Antibody Fv variants against glycine cleavage system H protein

The target is bacterial glycine cleavage system H protein: MKYTKEHEWLRVEGDLVVVGITEHAATQLGDVVFIELPEIETVVAEGDEVAVIESVKAASDISAPMDGEIVAVNEKLVDKPGLVNDDPMAAWFFKMKVDDLSVLDDFMDEDEYQDLIG

The starting Fv, numbered sequentially along each chain: VH: EVQLLESGGGLVQPGGSLRLSCAASGFTFSSYRMSWVRQAPGKGLEWVSSINSDGSFTYYADSVKGRFTISRDNSKNTLYLQMNSLRAEDTAVYYCARIIKPEYGPRTGMDVWGQGTTVTVSS VL: QAVLTQPASLSASPGASASLTCTLRSGILVFFYSIYWYQQKPGSPPQYLLRYSSDSDKQQGSGVPSRFSGSKDASANAGILLISGLQSEDEADYYCMIKHSMRTVFGGGTKLTVL

Modelled complex:
């Protein structure tokens, strides 16, 4: 499990990277009421806005953590956005295919992420 | 020493074109994303365009989209801005800037700026 | 609605402190953003001062004195640049910046006068 400074978690699943938001980010957002997911087959660059998440407090963007192609989205989140609050580590948003999985070595492990969020 | 040096500015008529260059030295240019930022006389900073390290992705401000093209030649350590259909509001100092390498995420700013090159669009 | 709002000007005395604010538009939480700060003196390009995301995630620009520091005010939805021990050389324009929706967005800038 790897983490970004944008409060995303990254999990490897075969040759895919699975992306969601951390419990810390979900807590800061509060009750999530709306999620917009990217279209499958969208080619993205690191930092591109790929999803929108809205809570009772605010809206935020979910950025692509790396270059790649969106190959799957979790449509359950569109129907039940509150799953992000209930179990953020299980509430994956999208899966992406990347050219080189070794880019994940540059991301934080859980101990480094816990240090980040204090 | 990390250095960026812009060139190619000048006086041009509305509807005209200019090509700006930014020569990079003192770092591995091909490893960094780059940006153009402009500043009209007496005004604040306005982001113009950005390009990723291999040039495969480009981004533009709405005010220049369709008129300006950012590019790079990594073999020459040079960033470019092709400016077409120039307007009076494009009059500005144009800065080349290096985007900080992300350590753990994509939302990063710029750490090194050039001295700028002046573009004046006037009839 | 501007994404980032800064006061146009601020004055402070030598030796005092100045607190420069950078307020994010409603609906964009400052919690999720690193706030980048730049200093610009007349006739010169901008210079990177610092980035602040949290006390455990911040960066001072090269050669930038420690009297420059960043913070966030969550209740005001703002980033803060604090300049302590003001010197005459700190008289400059100050810009905040975030990266939002793949766009680099600058605030309008604050002119700091030291008198």

All structures and binding outcomes here come from prediction, and none has been measured.

(1) The first change is heavy-chain P106R, in CDR-H3. The starting design has no reliably modelled placement on the target, so the proline has no assignable contacts. The predicted effect is a large improvement, and the variant becomes the reference. The arginine forms salt bridges with target E6 and E8 and hydrogen bonds with S63 and the backbone of S63 and A64. It also lies against target E46 and P65, while its own backbone bonds to E6. A long, positive side chain appears well suited to this acidic patch.

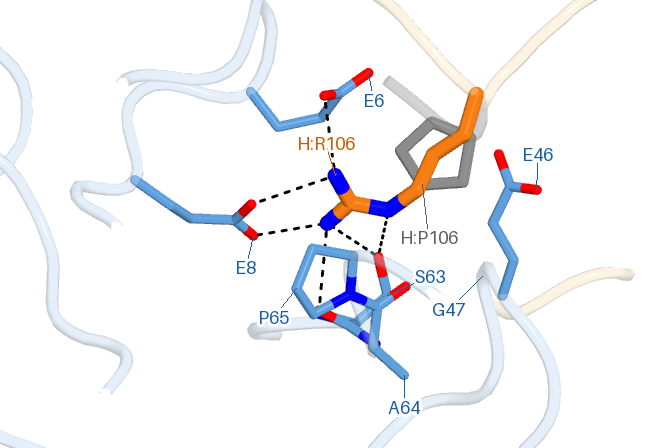
Heavy-chain P106R near target E6, E8, S63 and A64, with the old side chain gray, the new one orange and target residues blue. Each close-up shows one of several predicted models, with close polar atoms joined by dashes; the discussion ignores those that don't recur across predictions.

(2) Light-chain M102L alters a CDR-L3 methionine that rests against target G47 and D48. With leucine in place, the binder is predicted to fall far short of the reference. Leucine touches the same residues, so the contacts do not explain the loss.

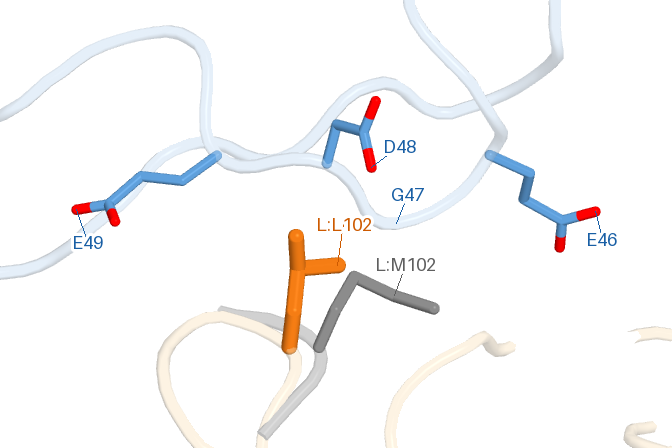
Light-chain M102L beside target E46, G47, D48 and E49.

(3) Light-chain S101Y/M102H replaces that methionine again, along with a serine that hydrogen-bonds to target D61. The pair makes for a far worse predicted binder. The Fv can no longer be placed with confidence. Two rings may be too bulky here, although neither change is tested alone.

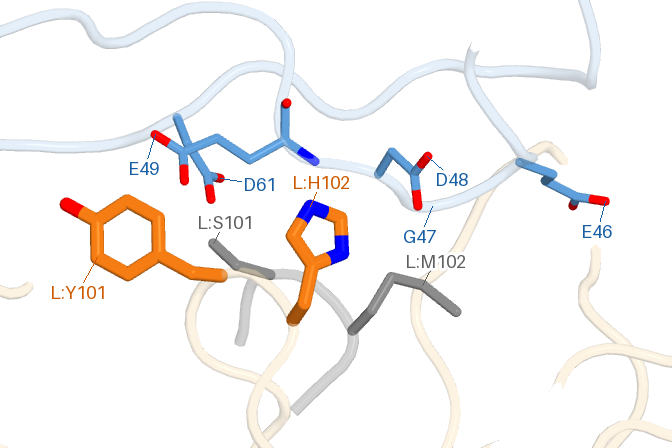
Light-chain S101Y/M102H with target G47, D48, E49 and D61.

(4) Heavy-chain R106L removes the arginine that bridges target E6 and E8 and bonds to S63 and A64. The result is a probable impairment, and arginine stays. Leucine keeps the backbone bond to target E6 and much of the packing, and heavy-chain R107 picks up a salt bridge to E6. This seemingly fails to compensate for the polar contacts that a hydrocarbon side chain cannot make.

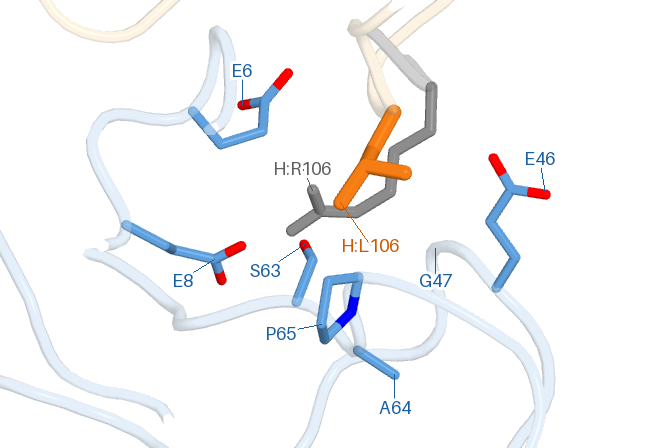
Heavy-chain R106L among target E6, E8, E46, S63 and P65.

(5) Heavy-chain R106G/light-chain S56L removes the same arginine, together with a CDR-L2 serine that hydrogen-bonds to the backbone of target L116. With both in place, the binder is predicted to outperform the reference, and it takes over that role. The new leucine packs against target L116, while the glycine only grazes E6 and E46. Heavy-chain R107 gains a salt bridge and a backbone hydrogen bond to target E6, and heavy-chain E103 pairs with target K5. The benefit could come from hydrophobic packing, a more flexible CDR-H3 or both.

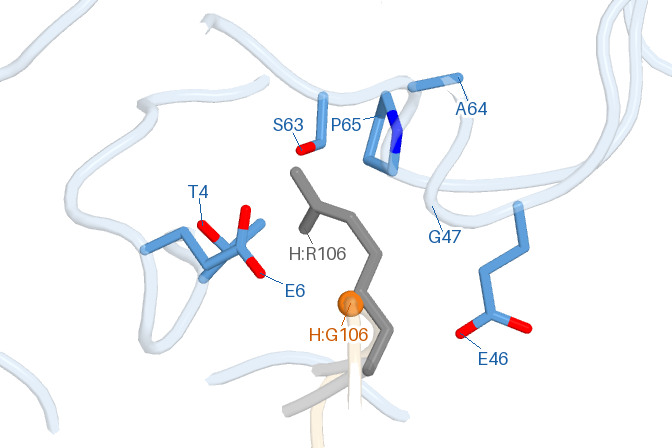
Heavy-chain R106G near target E6, E46, S63 and P65.

(6) Heavy-chain P102I replaces a CDR-H3 proline in marginal contact with target E46. Against the target, it makes for a much worse binder in the prediction. Isoleucine finds no stable partner, and the salt bridge from heavy-chain E103 to target K5 disappears. The proline may help shape this version of the loop.

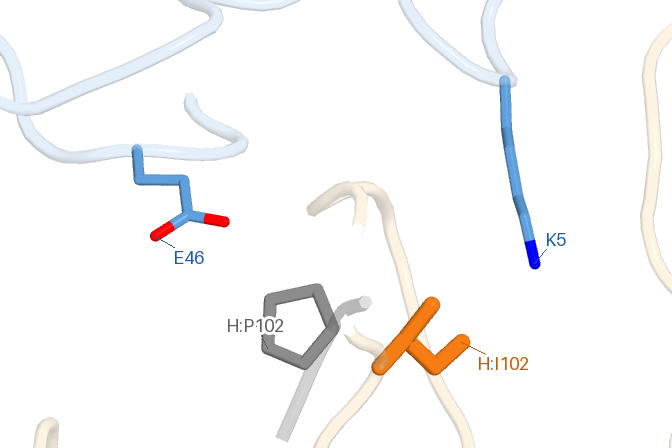
Heavy-chain P102I with target K5 and E46.

(7) Light-chain F31S changes a CDR-L1 phenylalanine that sits against target H7, H24 and Q28. A large impairment is predicted. No dependable binding arrangement emerges, which suggests that serine is too small to replace the ring's packing against the two histidines and the glutamine.

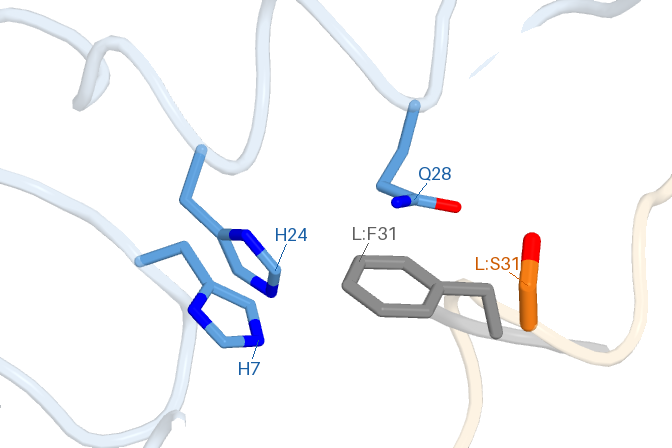
Light-chain F31S, laid onto the reference pose, with target H7, H24 and Q28.

(8) Light-chain D57W replaces a CDR-L2 aspartate that forms a salt bridge with target K5 and touches L116. With tryptophan in place, the binder is expected to underperform the reference by a wide margin. The ring touches both residues but cannot pair with the lysine's charge, and heavy-chain E103 and Y104 also lose contacts with target K5. Light-chain F32 shifts from target Q28 to S60, and heavy-chain R33 gains a bond to the backbone of target E46. The disruption around the lysine is the likely cost.

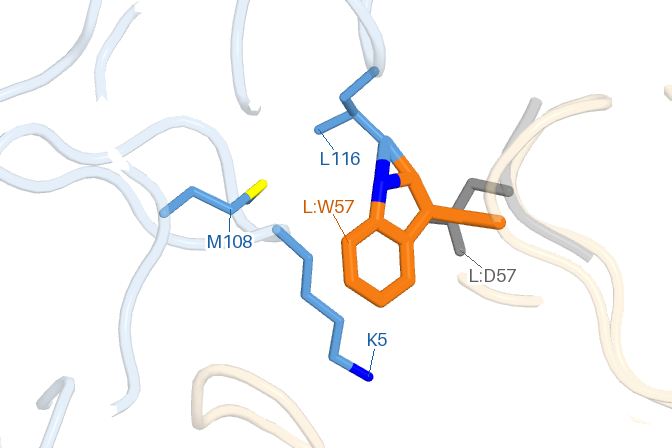
Light-chain D57W beside target K5, M108 and L116.

(9) Heavy-chain F57Y adds a hydroxyl to a CDR-H2 ring lying on target V43, V44 and A45. It makes for a worse predicted binder. Tyrosine keeps that packing, but contacts shift elsewhere. Heavy-chain R107 trades target D61 for E49, heavy-chain R33 pairs with target E46, light-chain S101 bonds to target E49, and light-chain F32 leaves target Q28. The hydroxyl may suit this nonpolar patch poorly and nudge the Fv.

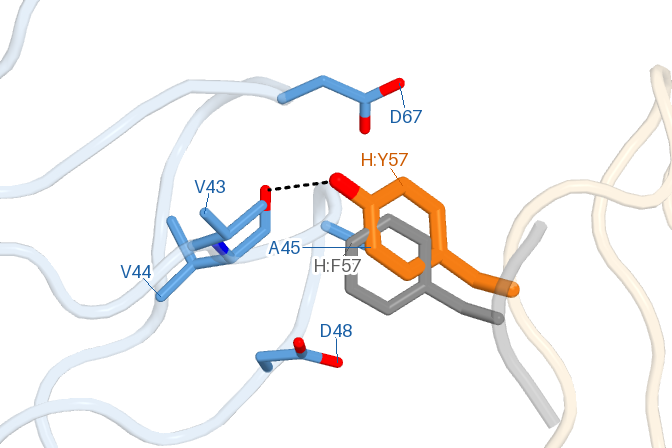
Heavy-chain F57Y with target V43, V44 and A45.

(10) Light-chain F31N puts an amide in place of the ring that contacts target H7, H24 and Q28. The computed outcome is a severe impairment. As with serine, the complex cannot be modelled confidently, supporting the inference that a small polar residue cannot stand in for this ring.

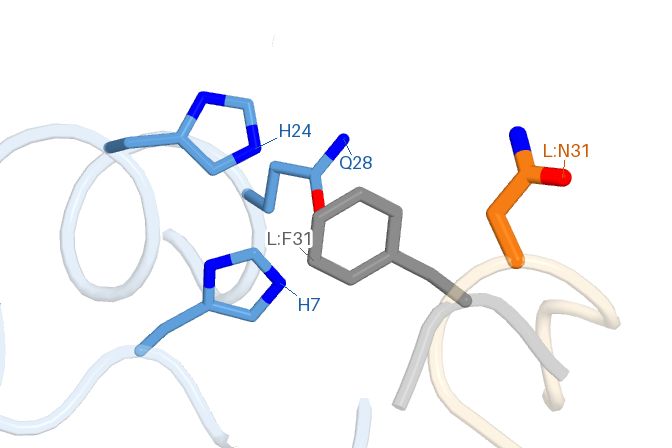
Light-chain F31N near target H7, H24 and Q28.

(11) Heavy-chain Y104F/G105A alters a tyrosine that packs against target K5, D106, F107 and M108, and a glycine that skims E46, P65 and F107. With the pair in place, the binder is predicted to trail far behind the reference. Phenylalanine keeps the packing and adds a backbone bond to target K5, while alanine touches F107. Light-chain S101 and M102 gain backbone bonds to target E49, but heavy-chain R107 loses target G47 and S63. Either the missing hydroxyl or a stiffer loop could be responsible.

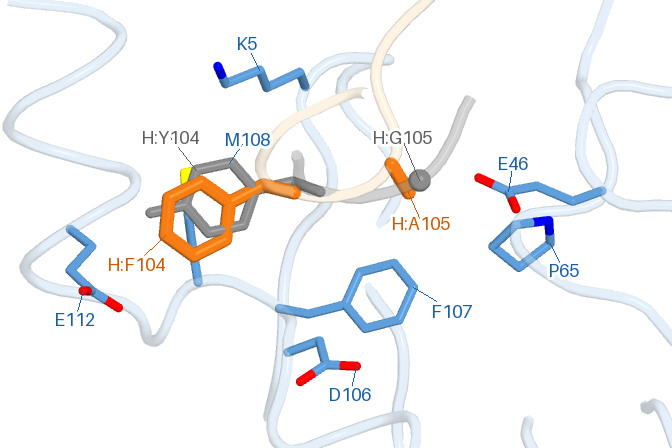
Heavy-chain Y104F/G105A with target K5, D106, F107 and M108.

(12) Heavy-chain R107Q replaces an arginine that forms salt bridges with target E6 and D61, bonds to S63 and touches G47. It makes for a better predicted binder and becomes the reference. Glutamine hydrogen-bonds to target E6 through both side chain and backbone, and heavy-chain R33 gains a salt bridge to target E46 and a bond to its backbone. The smaller, neutral residue may let heavy-chain R33 settle against this acidic surface.

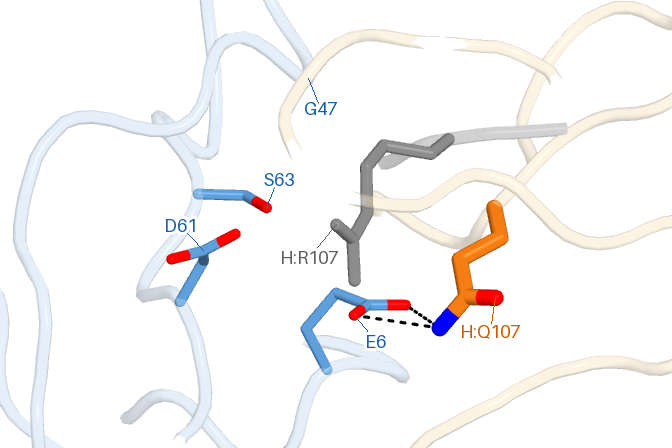
Heavy-chain R107Q among target E6, G47, D61 and S63.

(13) Heavy-chain Y59F removes the hydroxyl from a CDR-H2 tyrosine that hydrogen-bonds to target D48 and packs against it. The prediction is a large impairment. Phenylalanine scarcely reaches the aspartate, so the hydroxyl's bond probably secures this contact.

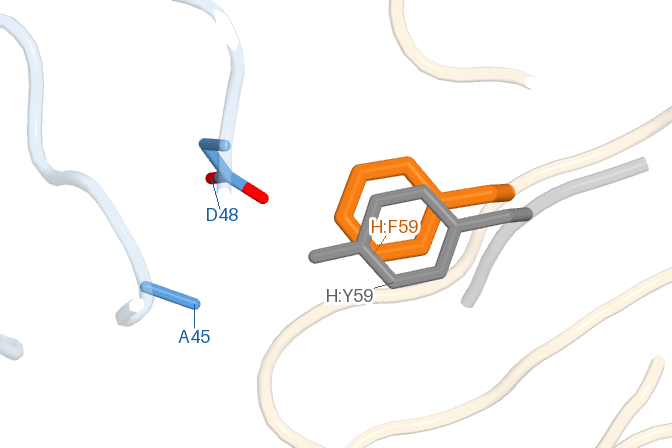
Heavy-chain Y59F beside target A45 and D48.

(14) Heavy-chain P102I/E103K/Y104G/G106R rewrites much of CDR-H3. In the reference, the proline rests on target E46, the glutamate only brushes K5, and the glycine grazes K5 and E6. The tyrosine packs against target K5, D106, F107 and M108, with a backbone bond to K5. With all four changes in place, the binder is predicted to outperform the reference and replaces it. The arginine restores the network with target E6, E8, S63 and A64. The new glycine bonds backbone to backbone with target K5 and D106, the lysine touches D106 and bonds through its backbone to K5, and the isoleucine makes little contact. Heavy-chain Q107 moves from target E6 to E46. No single change can be credited, but the presence of heavy-chain P102I, harmful alone, suggests that its effect depends on the surrounding loop.

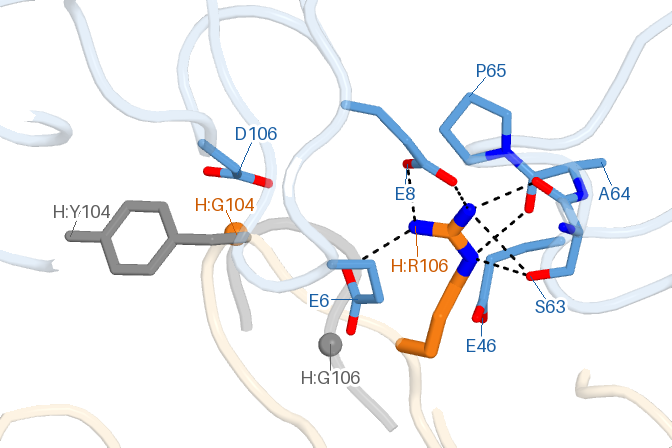
Heavy-chain Y104G/G106R with target E6, E8, S63, A64 and D106.

Variant 14 is the best design overall, with a confidently modelled interface and far better predicted binding than the start. It carries heavy-chain P102I/E103K/Y104G/P106R/R107Q and light-chain S56L.

Its sequence: VH: EVQLLESGGGLVQPGGSLRLSCAASGFTFSSYRMSWVRQAPGKGLEWVSSINSDGSFTYYADSVKGRFTISRDNSKNTLYLQMNSLRAEDTAVYYCARIIKIKGGRQTGMDVWGQGTTVTVSS VL: QAVLTQPASLSASPGASASLTCTLRSGILVFFYSIYWYQQKPGSPPQYLLRYSSDLDKQQGSGVPSRFSGSKDASANAGILLISGLQSEDEADYYCMIKHSMRTVFGGGTKLTVL

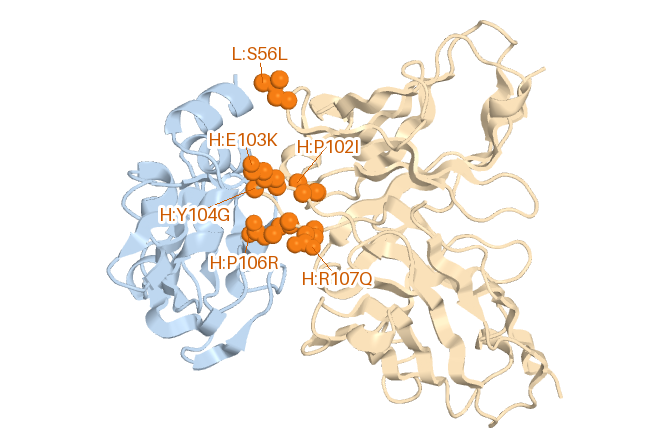
The final complex, with the target pale blue, the binder pale orange and side chains that differ from the start as orange spheres.

The predictions favor a binder that meets this target's acidic residues with well-placed charges and hydrogen-bond donors: heavy-chain R106 at target E6 and E8, heavy-chain R33 and Q107 at target E46, heavy-chain Y59 at target D48, and light-chain S101 at target D61. Placement seems to matter more than total charge, since glutamine improves on arginine at heavy-chain 107, and glycine serves at heavy-chain 106 in one combination. Target K5 is best met by the carboxylate of light-chain D57 and by the CDR-H3 backbone.

Around these polar contacts, the predictions favor nonpolar side chains: light-chain F31 on target H7, H24 and Q28, light-chain F32 on target A25, Q28 and L29, heavy-chain F57 on target V43 to A45, light-chain L56 on target L116, and light-chain M102 along target D48 and E49. They disfavor small polar residues at light-chain 31, tryptophan at light-chain 57, leucine at light-chain 102 or heavy-chain 106, adding a hydroxyl at heavy-chain 57, and removing the one at heavy-chain 59.